# Minibinder variants against MJ0859

The site on MJ0859, an uncharacterized protein from Methanocaldococcus jannaschii, poses a problem of mixed chemistry. It consists largely of loops, where hydrophobic side chains lie among acids, lysines and backbone polar groups. A binder, here a helical one of 88 residues, has to cover the nonpolar surface without stripping water from polar groups that it cannot pair.

Target sequence: MNIMRIPRLYVENAEKHEGRKVVIENGGKVIKFLDKDEEYEGDGKVLYQVIYDDFDNYVLMGTVTKDMIIEYEVGGVRQITYIKKGTKLLEIPAEGYKVYPIVDFGCRILGGHRIAALQSRKGDIRFVNTPVNGIVLFLKEVPAKRENYVFYILPEEEIKFEEE

Starting binder sequence: SKELRKEIRKILARAMDFMMSDEADEKELDEINEEFIEILQKLIDEYGKEEFEEKKDYGEKSLDKGKKIKALVVIGIYLHKYLKEVEQ

Computed backbone of the complex, before any changes:
Amino acid sequence: MNIMRIPRLYVENAEKHEGRKVVIENGGKVIKFLDKDEEYEGDGKVLYQVIYDDFDNYVLMGTVTKDMIIEYEVGGVRQITYIKKGTKLLEIPAEGYKVYPIVDFGCRILGGHRIAALQSRKGDIRFVNTPVNGIVLFLKEVPAKRENYVFYILPEEEIKFEEE
Amino acid sequence: SKELRKEIRKILARAMDFMMSDEADEKELDEINEEFIEILQKLIDEYGKEEFEEKKDYGEKSLDKGKKIKALVVIGIYLHKYLKEVEQ
Repeated sequence: MNIMRIPRLYVENAEKHEGRKVVIENGGKVIKFLDKDEEYEGDGKVLYQVIYDDFDNYVLMGTVTKDMIIEYEVGGVRQITYIKKGTKLLEIPAEGYKVYPIVDFGCRILGGHRIAALQSRKGDIRFVNTPVNGIVLFLKEVPAKRENYVFYILPEEEIKFEEE
Repeated sequence: SKELRKEIRKILARAMDFMMSDEADEKELDEINEEFIEILQKLIDEYGKEEFEEKKDYGEKSLDKGKKIKALVVIGIYLHKYLKEVEQ
């Protein structure tokens, strides 16, 4: 299993500037990555690393509230995804007696694909499917009496920039 | 009530505008969170649900700017979910 790499999340106007940085041009194309000590002089927009697990702090009512870059790495393959402020995400809940996520963050998904299995107390199995093509940006486990997850999906039509 | 749902929709729109802004107006942030607390109190008075009390307490204890922003997001998501549940 090569899923042990925590994605790196960079946002505009972060409260703290203690981590790595990424410089983007208009449209979200990455110009360069910077270490925390490096300074940038230029016209590019600087985004600052924040904690990836705080991803949902930057989403309100399905809308992304800050420009962001997410850097995923799976099996040595790097994926850089730009999400523009104002982008509408699809939030797909998965709740049941037991929930088994089938896909995880960074995965590409196709409309109609199963993304989670739900098990009832009696053992019946049902599936949650994605209605759209896209990328799973974040998978949140929500504390509740029953198992509860929310998939945050970037729909394919909202993808502005990706780089390997 | 119908009037309270209108208040919730209005403050959620205001919270969205604040979060989309490049400027972090601390006075606006305070006003939004104060109104969230007032709305939660009205919901407590009308329905008495323990979860409304928990969210109100959370908002009241969020005193620095970073915690206030997190409280805005947490309470905003909760009230949006509440609206969705009561409207369908």

All structures and binding effects here are computed, not measured. Each design is compared with the parent sequence, meaning the best one up to that point.

## 1. K65N/G66S

In the K65N/G66S variant, predicted recognition of the target is intact. Binder K65 on helix 3 and the loop residue G66 both graze target E15. Asparagine remains just as marginal, while serine rests against E15 to no evident advantage. The parent sequence stays.

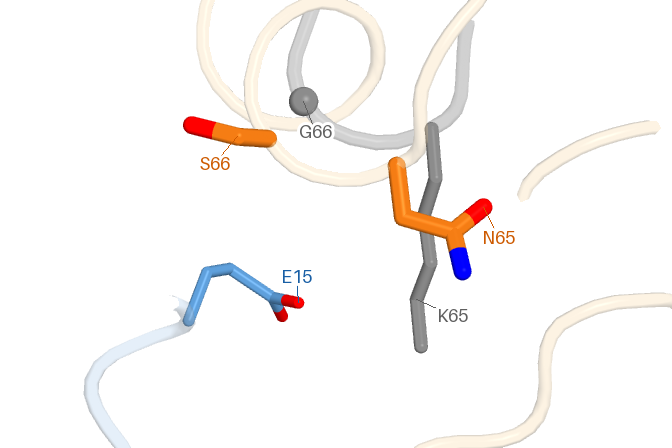
G66S and K65N near target E15, with old side chains in gray, new ones in orange and target residues in blue. Only one of the repeated predictions is pictured each time, with dashes for its possible hydrogen bonds; a bond that most other predictions lack is treated as absent in the text.

## 2. D22N/I77A

For the D22N/I77A variant, binding is predicted to improve. Binder loop residue D22 forms a salt bridge with target K85 but lies near the like charge of target E12. Neutral asparagine hydrogen-bonds to target N13 and K85. On helix 4, alanine gives up the isoleucine's glancing contacts with target D56, V59 and L60. Elsewhere, binder M19 gains a backbone hydrogen bond to target K66, and binder K65 a salt bridge with target E15.

Relief of charge repulsion is a plausible cause, although neither mutation is tested alone. Both are carried forward.

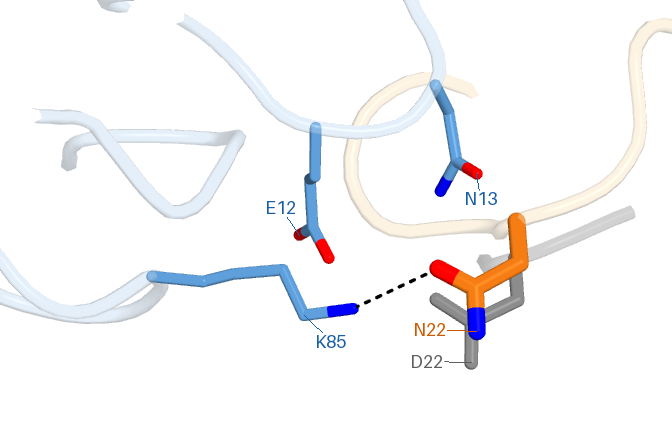
D22N with target E12, N13 and K85.

## 3. V73Y/H80M

V73Y/H80M greatly weakens predicted binding. In the parent sequence, these helix 4 residues lie against target N57 and M61, respectively. The variant has no reliable placement on the target, so its contacts cannot be read. Tyrosine may be too bulky for the valine's space, but this pair alone cannot assign the blame. It is dropped.

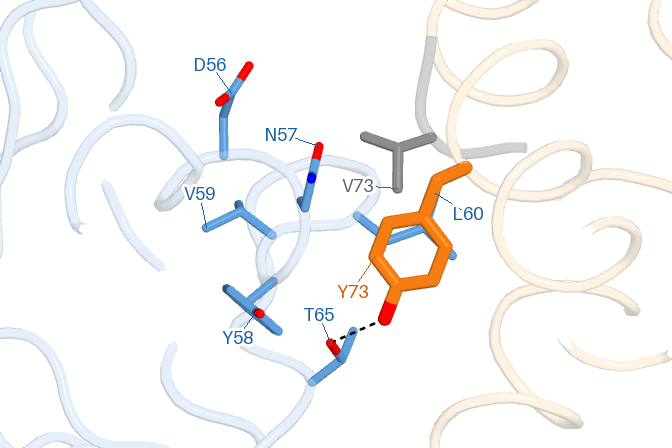
V73Y with target D56, N57, Y58, V59, L60 and T65.

## 4. L12M/V73N

In the L12M/V73N variant, modelled recognition is poorer. Methionine on helix 1 keeps the leucine's contact with target M61. Asparagine stays against target N57 and adds hydrogen bonds to the backbone of target D56 and N57. However, binder M19 loses target L60 and K66, and binder K65 no longer nestles against target E15. The new bonds may not repay the cost of desolvating an amide. Neither mutation is kept.

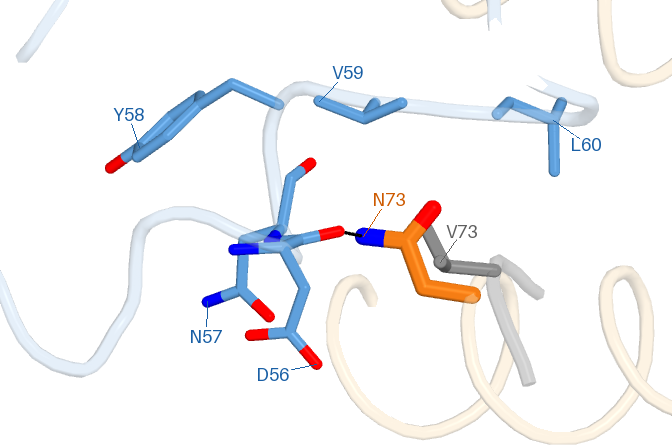
V73N with target D56, N57, Y58, V59 and L60.

## 5. N22Y/H80V

For the N22Y/H80V variant, computed binding deteriorates sharply. The mutations remove the amide that bonds to target N13 and K85 and the ring that covers target M61. No dependable complex emerges, and either loss could be responsible. The parent sequence is retained.

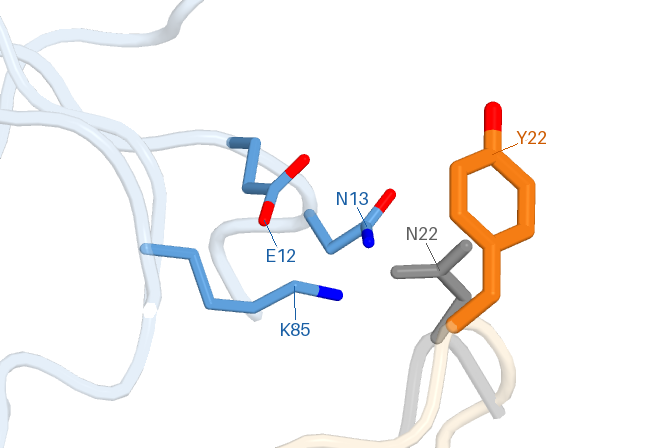
N22Y with target E12, N13 and K85.

## 6. L12W/A77M

L12W/A77M is predicted to weaken binding severely. Binder L12 sits against target M61, whereas A77 has no lasting target contact. Both replacements are larger and might crowd the interface or the binder's own helices, but the variant's position is too uncertain to tell. Both are discarded.

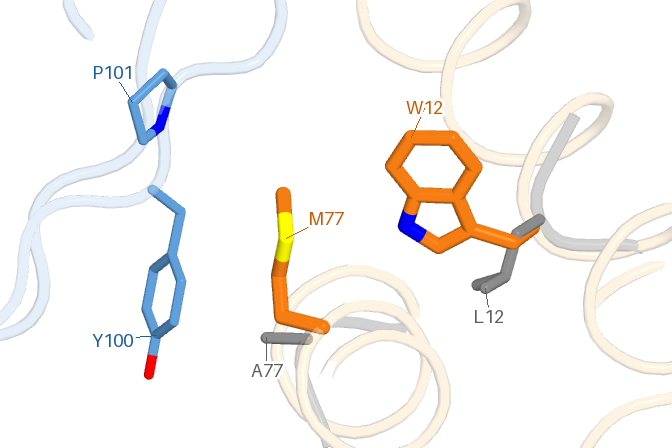
A77M and L12W with target Y100 and P101, the old binder superimposed on the new pose.

## 7. M20H/S21I

In the M20H/S21I variant, predicted recognition is poorer. Binder M20, at the end of helix 1, lies against target T65 and K85 and makes a backbone hydrogen bond to K85. The adjoining loop residue S21 makes another to target K66. The variant docks differently, with both new side chains against target H113 and the new histidine bonded to the backbone of target R114. These contacts appear to be an inferior substitute, and the parent sequence stays.

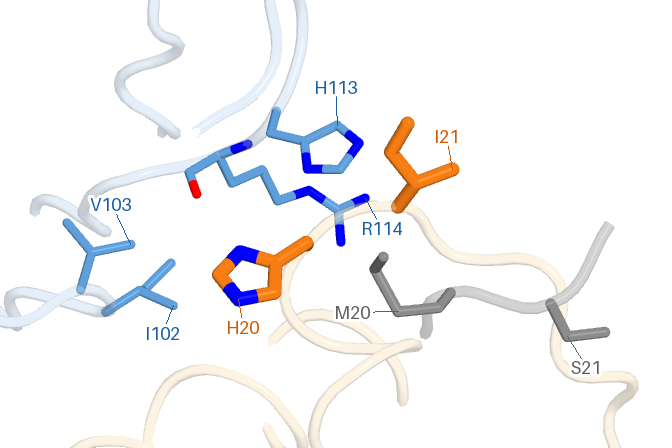
M20H and S21I with target I102, V103, H113 and R114, the old binder superimposed on the new pose.

## 8. M20Q/V73Y

For the M20Q/V73Y variant, binding is expected to deteriorate greatly. The mutations replace the binder's nonpolar contacts with target T65, K85 and N57, and no trustworthy arrangement results. A second large loss involving V73Y casts suspicion on the tyrosine, though the polar glutamine may contribute. Neither is adopted.

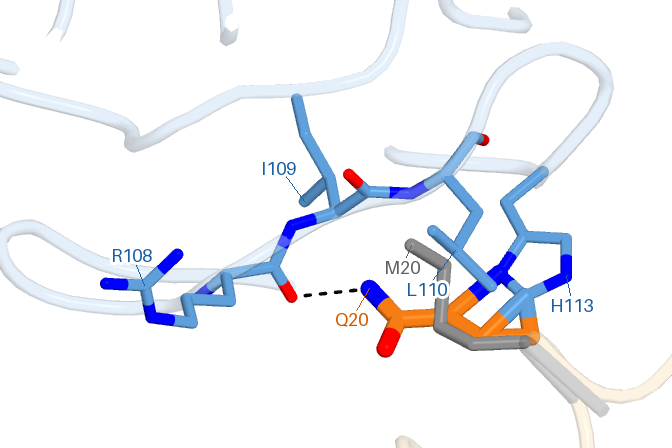
M20Q with target R108, I109, L110 and H113, the old binder superimposed on the new pose.

## 9. S21E

S21E weakens modelled binding. The serine's backbone hydrogen bond to target K66 disappears, and glutamate finds no stable partner. Binder M19 loses target L60 and K66, binder M20 shifts from target T65 to T63 and G86, and binder E23 gains a salt bridge with target K66. This single mutation suggests that serine helps seat the end of helix 1, and S21 is retained.

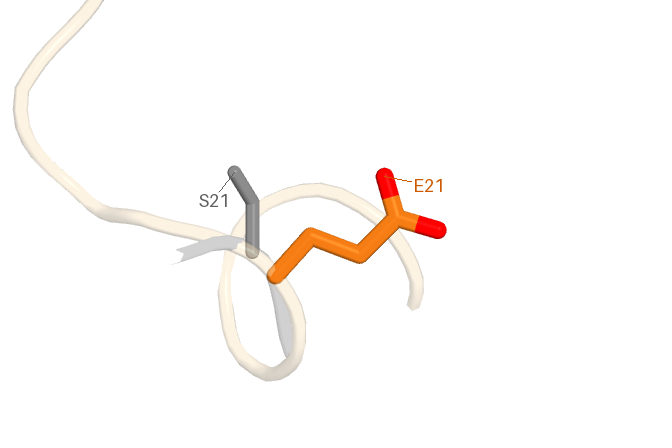
S21E, the old binder superimposed on the new pose, with no target residue near enough to draw.

## 10. V73H

In the V73H variant, predicted recognition is probably poorer. Histidine keeps the contact with target N57, reaches target L60 and hydrogen-bonds to the backbone of target N57 and V59. Binder K70 also settles against N57, while binder K65 loses its packing with target E15. The added contacts do not explain a decline, though burying a larger, polar ring may be costly. Valine stays.

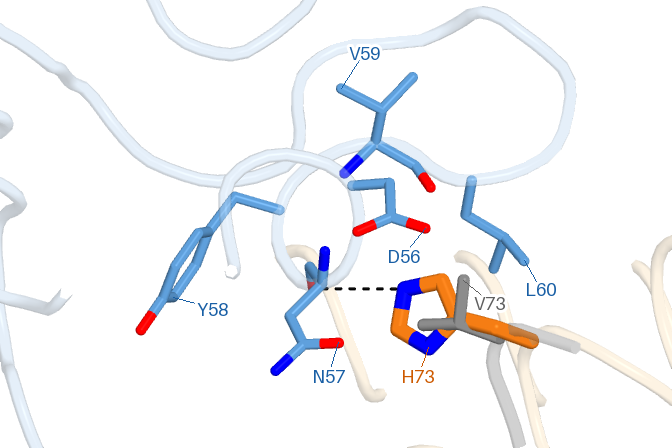
V73H with target D56, N57, Y58, V59 and L60.

## 11. L12K/V73R

For the L12K/V73R variant, computed binding deteriorates. Lysine still touches target M61, and arginine lies against target N57, bonding to it and to the backbone of target D56. Packing is lost between binder L72 and target L60, and between binder K65 and target E15. Both mutations put a charge in place of a nonpolar contact, which may carry a desolvation penalty. Neither is kept.

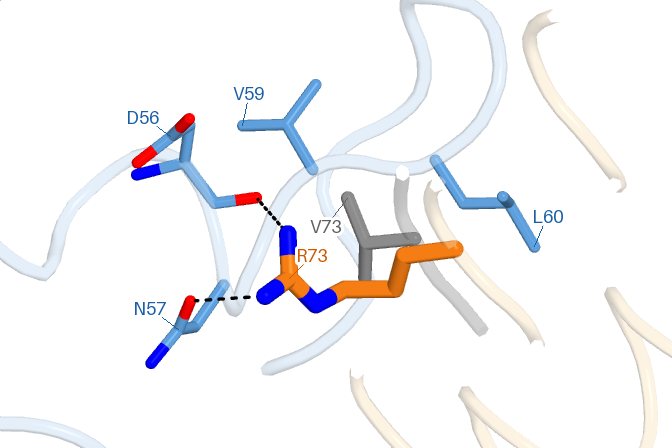
V73R with target D56, N57, V59 and L60.

## 12. K65A

K65A has no appreciable effect on predicted binding. Alanine loses both the packing and the salt bridge with target E15. That ion pair therefore seems to contribute little, as is common where water competes for both charges. The parent sequence is unchanged.

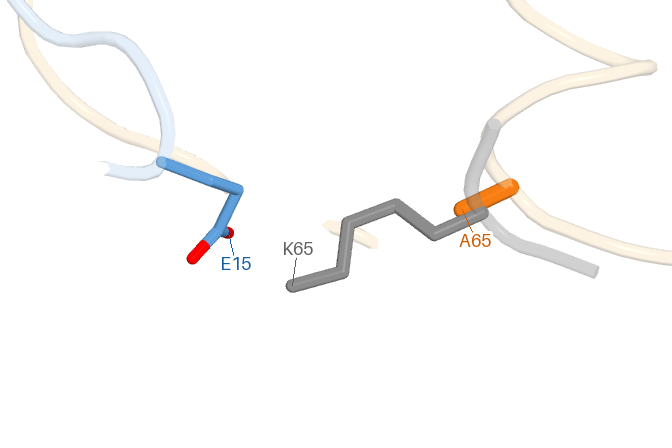
K65A with target E15.

## 13. K70Q/H80M

In the K70Q/H80M variant, modelled recognition is intact. Binder K70 on helix 4 only brushes target D54, D56 and N57, and glutamine brushes N57 alone. Methionine takes over the histidine's contact with target M61. Binder M20 gains target T63, while binder K65 loses target E15. The tolerance of H80M here points further to V73Y as the trouble in design 3. The parent sequence stays.

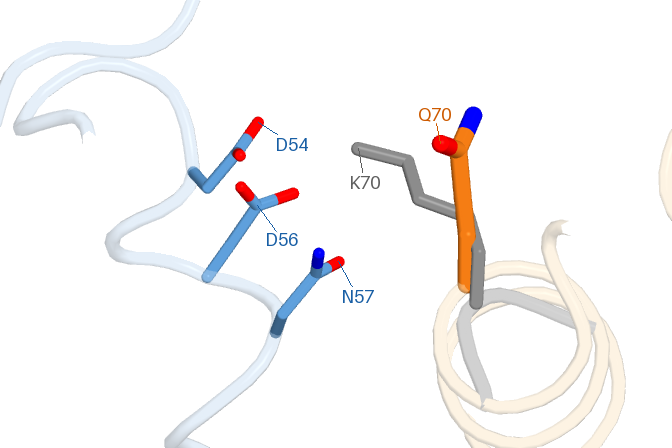
K70Q with target D54, D56 and N57.

## 14. M19K

For the M19K variant, binding is predicted to improve greatly. Lysine on helix 1 preserves the methionine's contacts with target L60 and T65, presumably through its aliphatic stem, along with the backbone hydrogen bond to target K66. Binder E23 gains a salt bridge with K66, and binder L72 loses target L60. These modest changes do not explain so large a gain. M19K is carried forward.

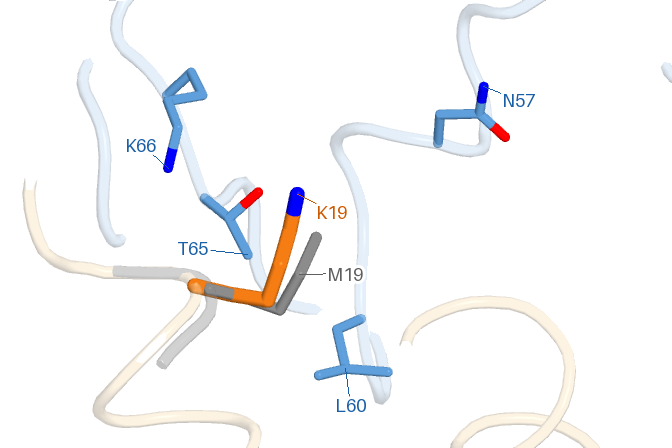
M19K with target N57, L60, T65 and K66.

## 15. M20I/S21D

M20I/S21D drastically weakens computed binding. The original residues engage target T65, K85 and K66, whereas the variant cannot be placed with confidence. Branched isoleucine may fit less well than flexible methionine, and aspartate may repeat the difficulty of S21E. Both are dropped.

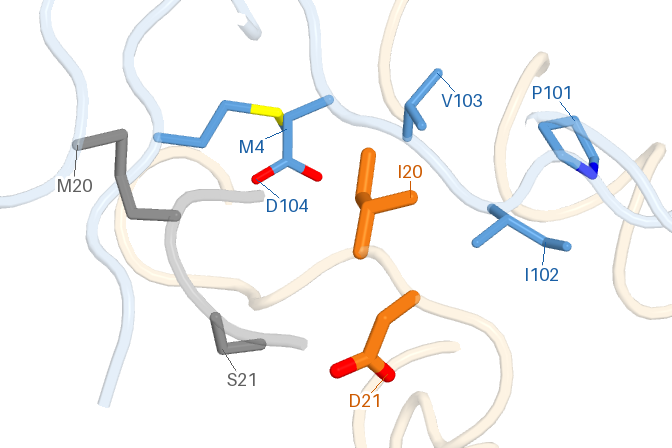
M20I and S21D with target M4, P101, I102, V103 and D104, the old binder superimposed on the new pose.

## 16. A24R/S62Y

In the A24R/S62Y variant, predicted recognition is better. Neither the binder's loop residue A24 nor S62 on helix 3 has a persistent target contact. Arginine just reaches target N13, and tyrosine has no steady partner. Elsewhere, binder E50 gains a salt bridge with target K145 and binder K55 bonds to the backbone of target P143, although binder E26 approaches the like charge of target E15. The benefit may be indirect and cannot be assigned to either mutation. Both enter the parent sequence.

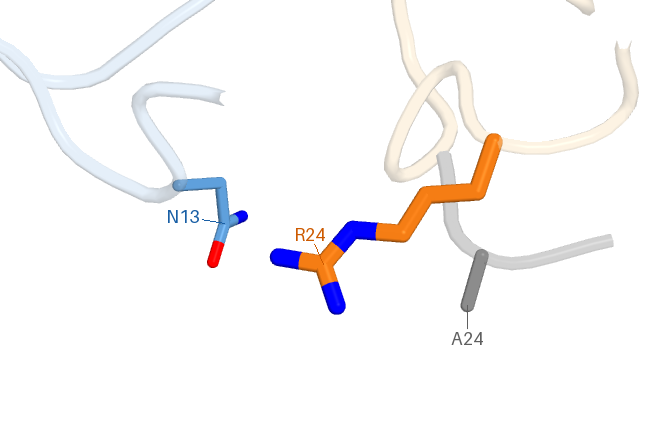
A24R with target N13.

## 17. K19M/V74F

For the K19M/V74F variant, binding is expected to improve. Binder V74 on helix 4 makes no sustained target contact, but phenylalanine reaches target V142 and P143, nonpolar partners that suit an aromatic ring. The restored M19 keeps target L60 and T65 but lacks the lysine's backbone hydrogen bonds with target N57 and K66. Binder M16, N22 and R24 gain contacts with target T63, K85 and E15, respectively. Binder E23 loses target K66, and binder E26 is no longer close to E15.

Since lysine is strongly favored over methionine in design 14, V74F is the likelier source of the gain, though it is not tested alone. Both mutations are kept.

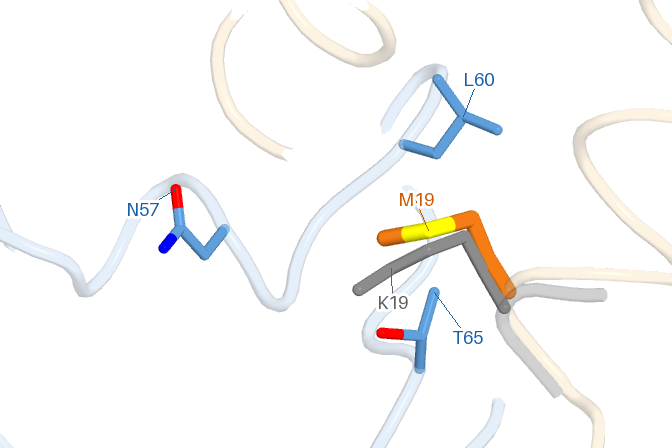
K19M with target N57, L60 and T65.

## The resulting design and what the target wants

Design 17 is the best overall, with a confidently modelled interface and far better predicted binding than the start. Its net mutations are D22N/A24R/S62Y/V74F/I77A.

Final binder sequence: SKELRKEIRKILARAMDFMMSNERDEKELDEINEEFIEILQKLIDEYGKEEFEEKKDYGEKYLDKGKKIKALVFIGAYLHKYLKEVEQ

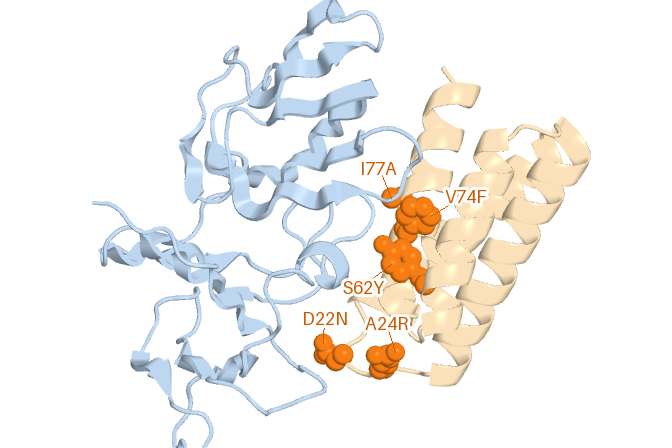
The final complex, with the target in pale blue, the binder in pale orange and side chains that differ from the start as orange spheres.

The predictions favor nonpolar cover for target L60, M61, T63 and T65, supplied by binder L12, M16, M19, M20 and L72 together with H80. Position 80 appears to accept methionine. Position 19 suits a long, flexible side chain, with lysine preferred in the only isolated comparison. A second patch, target V142 to A144, is met by the aromatic rings of binder Y58, Y62 and F74.

Around these patches, the favored designs keep serine at binder position 21, beside target K66, and a neutral amide at 22, beside target K85. In the final model, binder R24 pairs with target E15, binder K70 with target D54 and D56, and binder E54 with the backbone of target K145, though the individual worth of these contacts is untested.

The predictions argue against an acid at binder position 21 and against larger or more polar replacements for V73, even those that add hydrogen bonds. On the weaker evidence of paired mutations, they also discourage replacing binder L12 or M20.